The target is tRNA(adenine(34)) deaminase from Natronomonas, or possibly one domain of it. Every structure and binding effect described here is a computed prediction, and none has been measured.

Target sequence: MPDFERFDHESHMAEAIDLAREAVDRGDRPFGSVLVVGDEVVMRESNRVLTEDDVRRHPELHLAYRALRELDAETRAEAVMYTSTEPCPMCSGGMRYAGFGRVVYSVGADEVVEFAGGEPATRASEILDCPVVGGVANEAGRAVHESFW

The starting design is a 69-residue minibinder: GEEFDEDGNLTEEEMERLAEQSLSYARQNPQLYGQELSDEEYEALKQLLVQIFREAQEEEEERERERRQ

Modelled complex:
């Protein structure tokens, strides 16, 4: 079992947050994610739903799809997804069967309501069967949402 | 209902139900997705989720066969 506690969580989350900023600059929604194996980023995605006209291009969902095709189950179980915002129920549902070892987010679903409105989403920890840890680099993650909404 | 087949795997019917459950929040909160989902867009998302569930299950079945050899 990998020692997830030794991964550089702040650095990996900073990269996910930078991807969220890139998405906003491009004209997409403020979401970015990275997949990390052995403390190294192996995959990167930002939201591309609007600019690519493809509703499937949520970064978490697309990374789950890519990981199933590109990594074996053992490698996925050793992976951590760092994502700028807590995965919504759609993305969490898709991620559940990719078998990631841990999911880490910056901005929680309860915080997204402050920016975008609506009802709070079912939490990722209620859908995924791996540990879910929130609040990493929260101020920086929130700043992307503050500038967007 | 038929959540699992005789081998203990999710049925296609159950995979579709799980996909629809996962999508319910998205349909209720279009502001996070930039626009309301058309029927075609909803179907595309549902089929992607089902594909993910199916591929993950097929992988586990193959791994079990390999362990028996």
């Amino acid at each position: 079992m990998p020692d997830f506690e030794r991964f550089d969580h702040e650095s990996h989350m900073a990269e996910a947050i930078d991807l969220a900023r890139e998405a906003v600059d491009r004209g997409d929604r403020p979401f970015g994610s990275v997949l990390v194996v052995g403390d190294e980023v192996v995959m990167r995605e930002s939201n591309r739903v609007l600019t690519e006209d493809d509703v499937r291009r949520h970064p978490e969902l697309h990374l789950a799809y890519r990981a199933l095709r590109e990594l074996d189950a053992e490698t996925r179980a050793e992976a951590v997804m760092y994502t700028s915002t807590e995965p919504c129920p759609m993305c969490s549902g898709g991620m559940r069967y990719a078998g990631f070892g841990r999911v880490v987010y910056s901005v929680g679903a309860d915080e997204v309501v402050e920016f975008a409105g609506g009802e709070p989403a079912t939490r990722a920890s209620e859908i995924l069967d791996c540990p879910v840890v929130g609040g990493v680099a929260n101020e920086a993650g929130r700043a992307v949402h503050e500038s967007f909404w | 209902g038929e959540e699992f087949d005789e081998d203990g795997n999710l049925t296609e019917e159950e995979m579709e139900r799980l996909a629809e459950q996962s999508l319910s929040y998205a349909r209720q909160n279009p502001q996070l997705y930039g626009q309301e989902l058309s029927d075609e867009e909803y179907e595309a998302l549902k089929q992607l989720l089902v594909q993910i569930f199916r591929e993950a299950q097929e992988e586990e079945e193959e791994r079990e066969r390999e362990r028996r050899q």

It rests on the target with two helices and the loop between them. From the first helix, S22, L23 and Y25 meet the target around P89, M90 and A121. The loop's Q31, L32 and Y33 reach target R29, W149 and H58, respectively. The second helix lays L45, L48, I52, F53 and A56 along a stretch running from target V55 past Y65 to Y97, while its E55 and E59 form salt bridges with target R69 and R76. This design is the current lead until another outranks it.

The first design is L10W+L48M. L10, in the binder's opening loop, touches target Y97, and L48, in the second helix, lies against target R56, L61 and Y65. The pair ranks far worse. Both new side chains keep the same partners, so the contacts do not explain the drop, and neither replacement can be singled out.

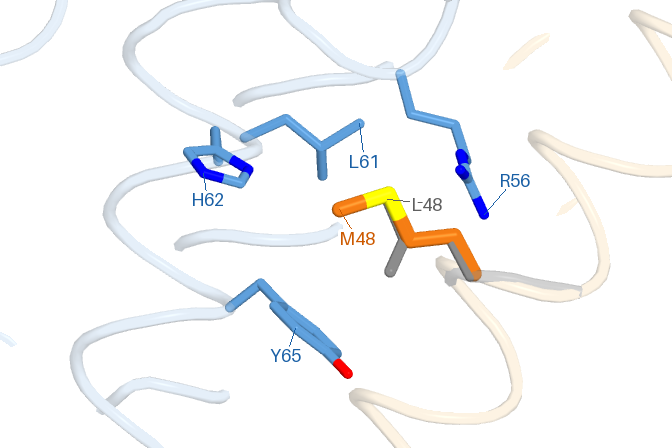
L48M beside target R56, L61, H62 and Y65, with the old side chain gray, the new one orange and target residues blue. These views use one predicted model apiece and draw its polar contacts as dashes; some don't hold up in repeat predictions, and the text doesn't count them.

L10F+F53Q alters two residues that lean on target Y97, one from the opening loop and one from the second helix. The ranking hardly moves. F10 only grazes the tyrosine, but Q53 still rests on it and binder I52 joins in, perhaps making up for the missing ring.

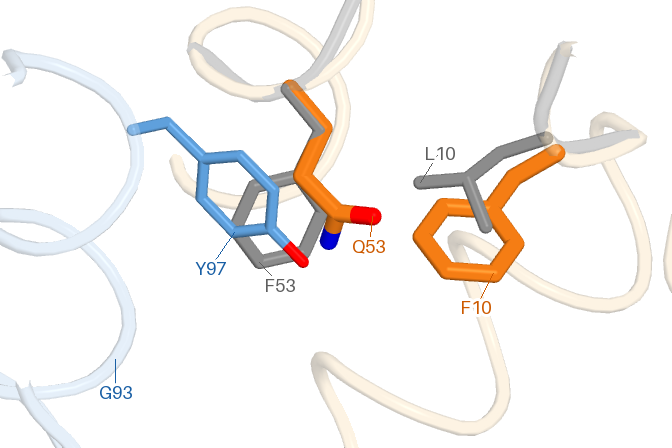
F53Q and L10F with target G93 and Y97.

E41Y replaces a second-helix glutamate that touches target V55 and sits near the like charge of target D53. It ranks far worse. The variant cannot be placed reliably on the target, so there are no new contacts to read. Removing a repulsion may be of little use if the substitute is too bulky for the spot.

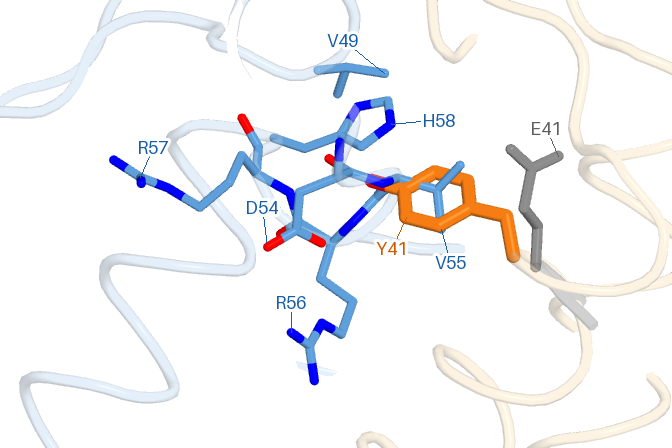
E41Y laid onto the earlier design's pose, near target V49, V55, R56 and H58.

One turn along, A44Y enlarges an alanine that just brushes target R56. This design falls far below the current lead. The tyrosine lies against that arginine and hydrogen-bonds to it, so its contacts alone look favorable. Possibly the ring crowds a place where the helix needs to sit close.

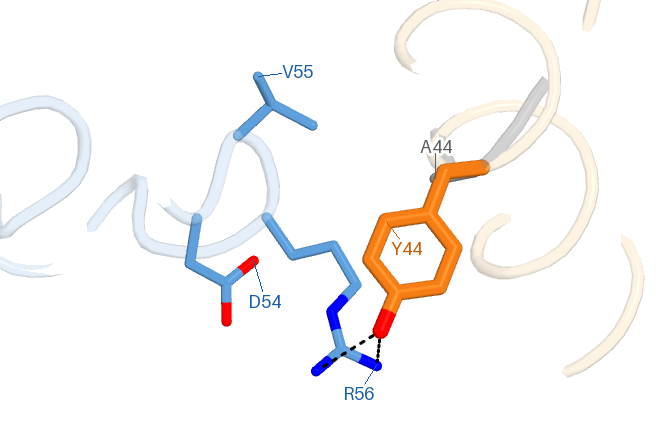
A44Y with target D54, V55 and R56.

L32S+L45R makes two leucines polar: L32 in the connecting loop, which touches target W149, and L45 in the second helix, which covers target V55, R56 and M90. The result ranks far worse, and no dependable binding pose emerges. Lost hydrophobic packing, or a positive charge next to target R56, could be responsible.

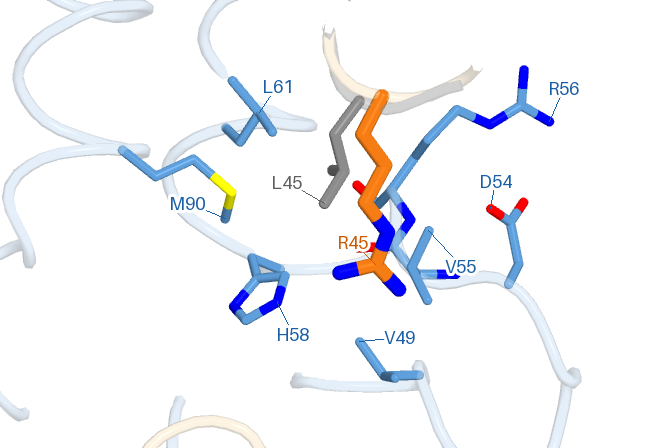
L45R laid onto the earlier design's pose, among target V55, R56, H58, L61 and M90.

L32Y changes only the loop leucine on target W149. It ranks about the same. The tyrosine settles against target F31 and V112 instead, apparently exchanging one hydrophobic contact for another of similar worth.

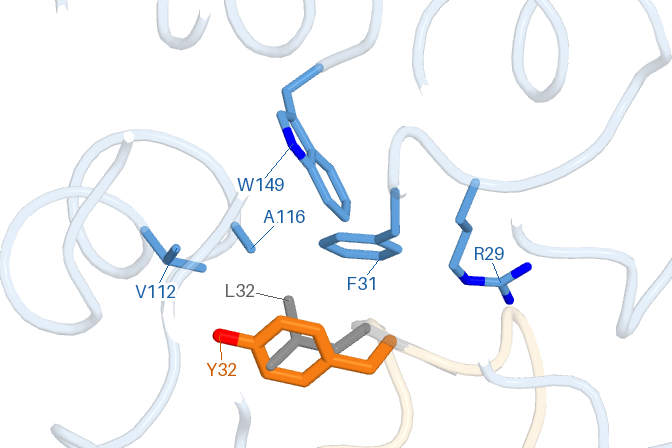
L32Y with target R29, F31, V112, A116 and W149.

A44S returns to the alanine at the edge of target R56. The design comes out level with the current lead. Serine makes only glancing contact with target V55 and R56. Set beside the tyrosine, this suggests that a small side chain suits the position.

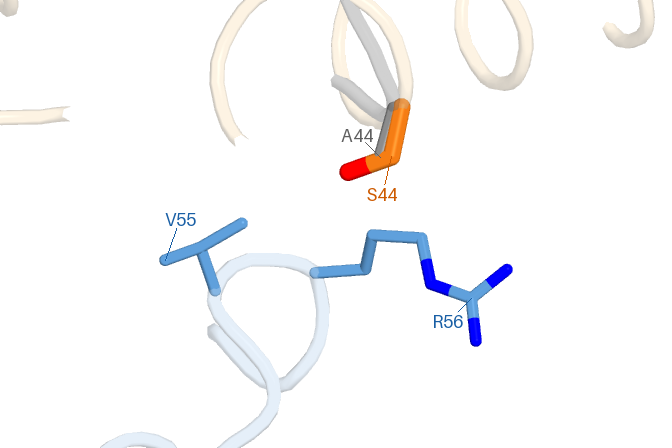
A44S next to target V55 and R56.

S22L replaces a first-helix serine whose contact is a backbone-to-backbone hydrogen bond with target M90. It ranks better and becomes the current lead. Leucine keeps that bond and adds packing against target P89, G93 and I127, while binder L32 picks up target A116. The likely gain is burial of a nonpolar patch that serine was too short to cover.

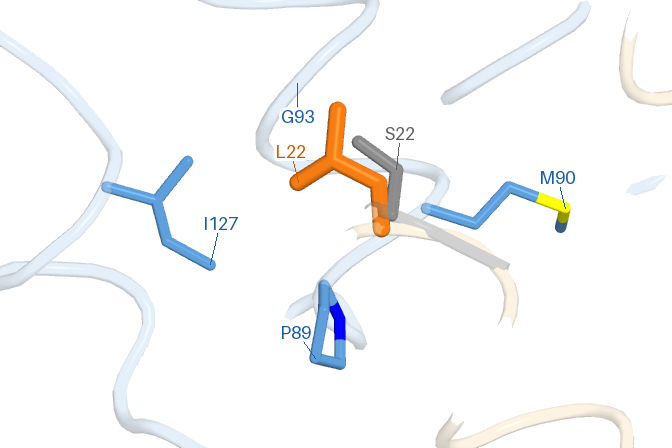
S22L among target P89, M90, G93 and I127.

With L22 carried forward, G8Y puts a ring on an opening-loop glycine that has no lasting contact with the target. The ranking is essentially unchanged. The tyrosine finds no steady partner either. Binder D7 now touches target Y97 and hydrogen-bonds to its backbone, but also nears the like charge of target D129, which may offset the benefit.

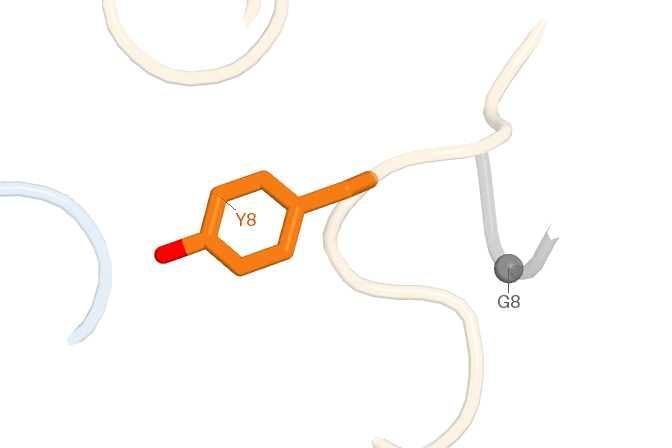
G8Y with the old binder laid onto the new pose and no target residue close enough to draw.

In Q31W+A56L, the loop glutamine being replaced touches target A116 and bonds through its backbone to target R29, and the second-helix alanine rests on target Y97. Together they rank far worse. W31 keeps those contacts and extends to target G117 and G118, and L56 stays on Y97. However, binder L32 leaves target A116 and binder I52 leaves target G94, so bulk at either site may be displacing neighbors.

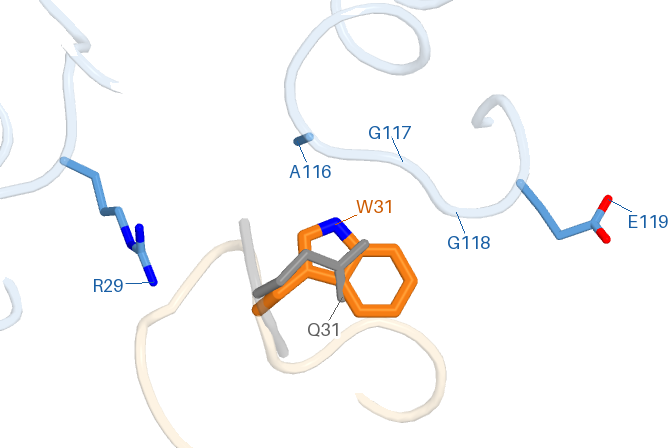
Q31W near target R29, A116, G117, G118 and E119.

Next comes Y25H+E66R. Y25, in the first helix, covers target P89, P120 and A121 and hydrogen-bonds to the backbone of target E119, while E66, near the binder's end, has no steady partner. This ranks on a par with the current lead. Histidine lets go of P120 but keeps the rest, probably preserving most of the tyrosine's role, and R66 stays clear of the target.

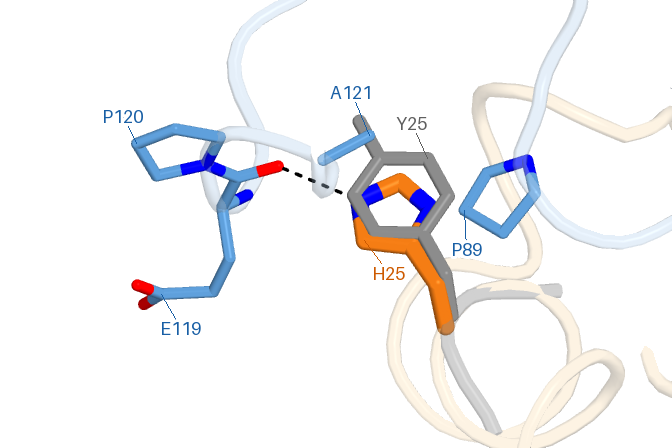
Y25H with target P89, E119, P120 and A121.

A26V+Q35R changes a first-helix alanine with no lasting target contact and a loop glutamine that skims target V49, L50 and V55. The design ranks better, and both replacements pass into the current lead. V26 reaches target M90. R35 lies along V49, L50 and V55 and forms a salt bridge with target D53, and binder Y33 gains target F31. Arginine seems well suited here, with a long stem for the nonpolar residues and a charged tip for the acid, but its share cannot be separated from the valine's.

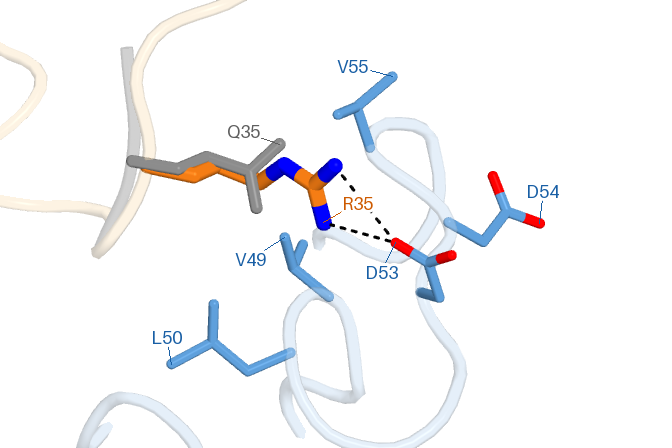
Q35R with target V49, L50, D53, D54 and V55.

G34L+F53W enlarges a loop glycine lightly touching target R29 and L50, along with the phenylalanine on target Y97. It ranks far worse. L34 now presses on both its neighbors, and W53 adds packing and a hydrogen bond to the backbone of target G93. Meanwhile binder L22 loses target I127 and its bond to target M90, and binder L18 comes off target Y97. The tryptophan may nudge the first helix aside, or the loop may need glycine's flexibility.

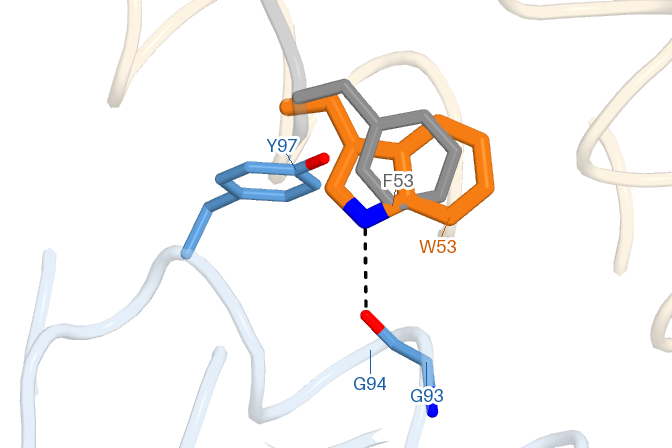
F53W beside target G93, G94 and Y97.

G8Y is now tried on the current lead, where the glycine still has no steady partner. Its rank shows no real change. This time the tyrosine reaches target Y97, and binder D7 forms a salt bridge with target R96, though it again approaches target D129. Contacts from this possibly mobile loop seem to count for little.

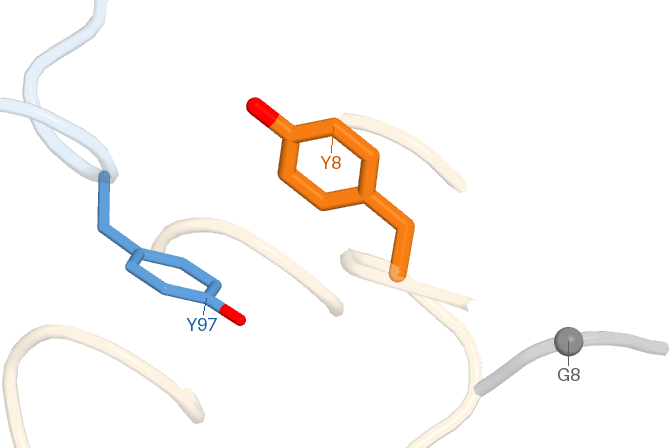
G8Y near target Y97, with the old binder laid onto the new pose.

D5A removes a charge from the same loop, at a residue that makes no regular contact with the target. The design holds even with the current lead. Alanine also stays out of the interface, which probably explains the indifference, although binder F4 now touches target R96.

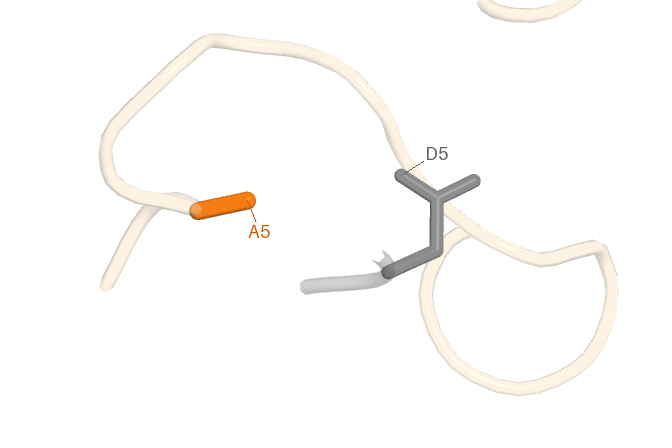
D5A with the old binder laid onto the new pose and no target residue within drawing range.

L10M+Y25H replaces the leucine that now only grazes target Y97 and the tyrosine on target P89, P120 and A121. It ranks neither better nor worse. M10 settles on Y97, and H25 again gives up P120 while keeping its bond to the backbone of target E119. Either ring appears adequate at binder position 25.

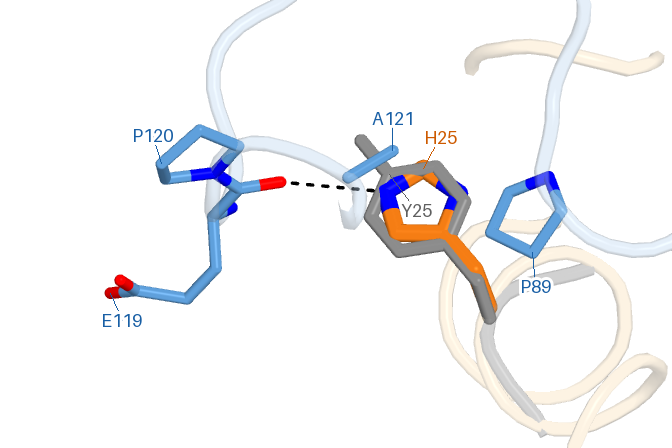
Y25H against target P89, E119, P120 and A121.

L22F+Q31L alters the leucine on target P89, G93 and I127 and the glutamine whose backbone bonds to target R29. This combination ranks worse. F22 loses P89, while L31 keeps the backbone bond and touches target G117. The loop's contacts also shift: binder L32 leaves target A116 and W149, and binder Y33 trades target F31 for V49 and V55. A poorer fit of the flat ring or the disturbed loop could account for the decline.

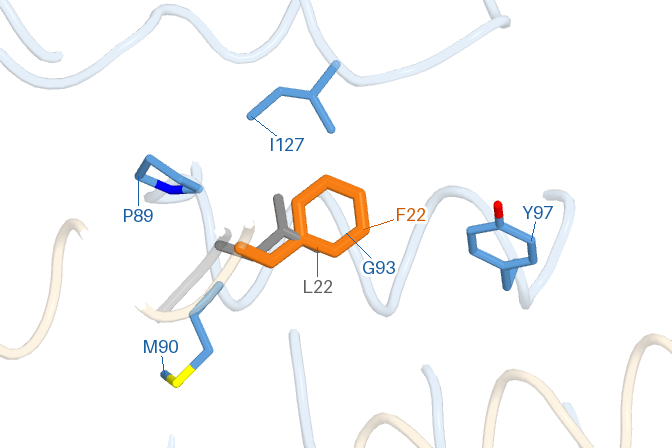
L22F among target P89, M90, G93, Y97 and I127.

P30I+L49N replaces a loop proline at the fringe of target R29 and a second-helix leucine in light contact with target L61, M90 and G94. It ranks below the current lead. I30 has no steady partner, and N49 hydrogen-bonds to the backbone of target M90, but binder L22, L23 and Y25 each lose some packing. The proline may have been shaping the loop, or the leucine supporting the first helix.

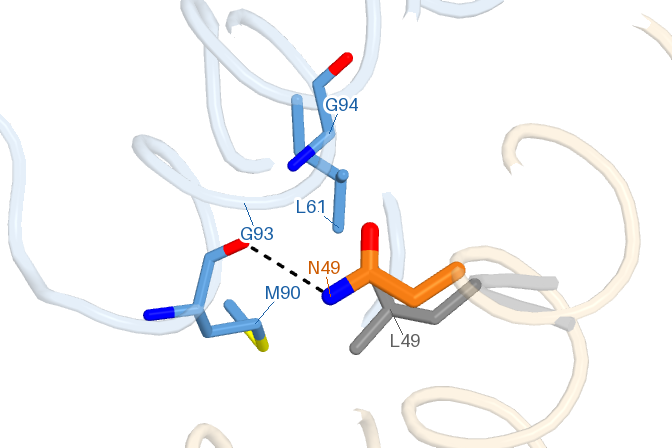
L49N with target L61, M90, G93 and G94.

A56D+R63A changes two second-helix residues, the alanine on target Y97 and the arginine on target A73. The ranking is worse. D56 still touches Y97, whereas A63 no longer reaches the target. A charge pressed against an aromatic ring and the lost arginine contact are both plausible costs.

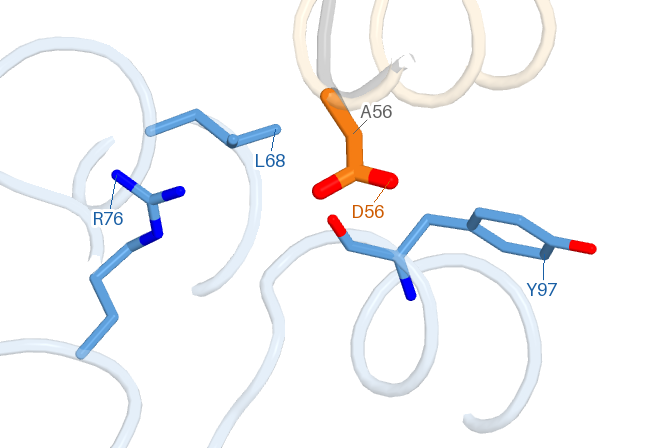
A56D near target L68, R76 and Y97.

The best design overall is S22L+A26V+Q35R. It ranks far better than the start, and its interface is predicted with confidence.

Its sequence: GEEFDEDGNLTEEEMERLAEQLLSYVRQNPQLYGRELSDEEYEALKQLLVQIFREAQEEEEERERERRQ

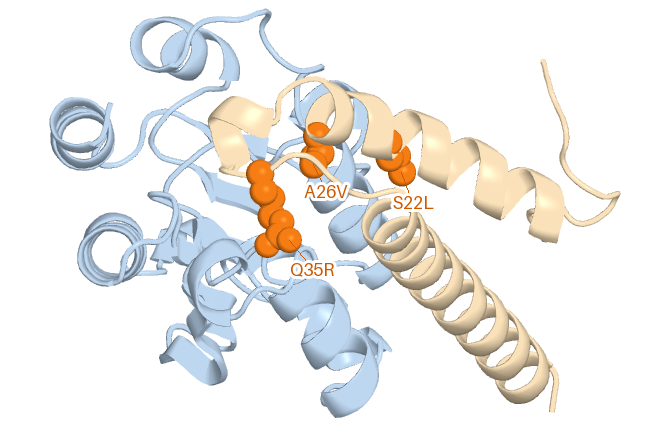
The whole final complex, target pale blue and binder pale orange, with side chains that differ from the start as orange spheres.

The predictions favor a binder that covers this target's nonpolar patches with closely fitting side chains. The clearest case is leucine at binder position 22, against target P89, G93 and I127. Valine at 26 on target M90 and arginine at 35 beside target D53 are favored as a pair. Around them, binder position 25 accepts tyrosine or histidine, able to hydrogen-bond to the backbone of target E119, and position 32 accepts leucine or tyrosine. The second helix carries the rest of the modelled interface, with hydrophobic L45, L48 and I52 spanning target V55 to Y65, F53 and A56 on target Y97, and E55 and E59 paired with target R69 and R76.

The predictions disfavor tyrosine at binder positions 41 and 44, with alanine or serine preferred at 44. Evidence from paired replacements is less certain, but it argues for caution with added bulk at 31, 34, 53 and 56, and with polar or charged residues at 32, 45, 49 and 56. Replacements at 5 and 8 offer no predicted gain. Extra contacts are not enough on their own, and the favored designs add theirs while leaving the existing interface in place.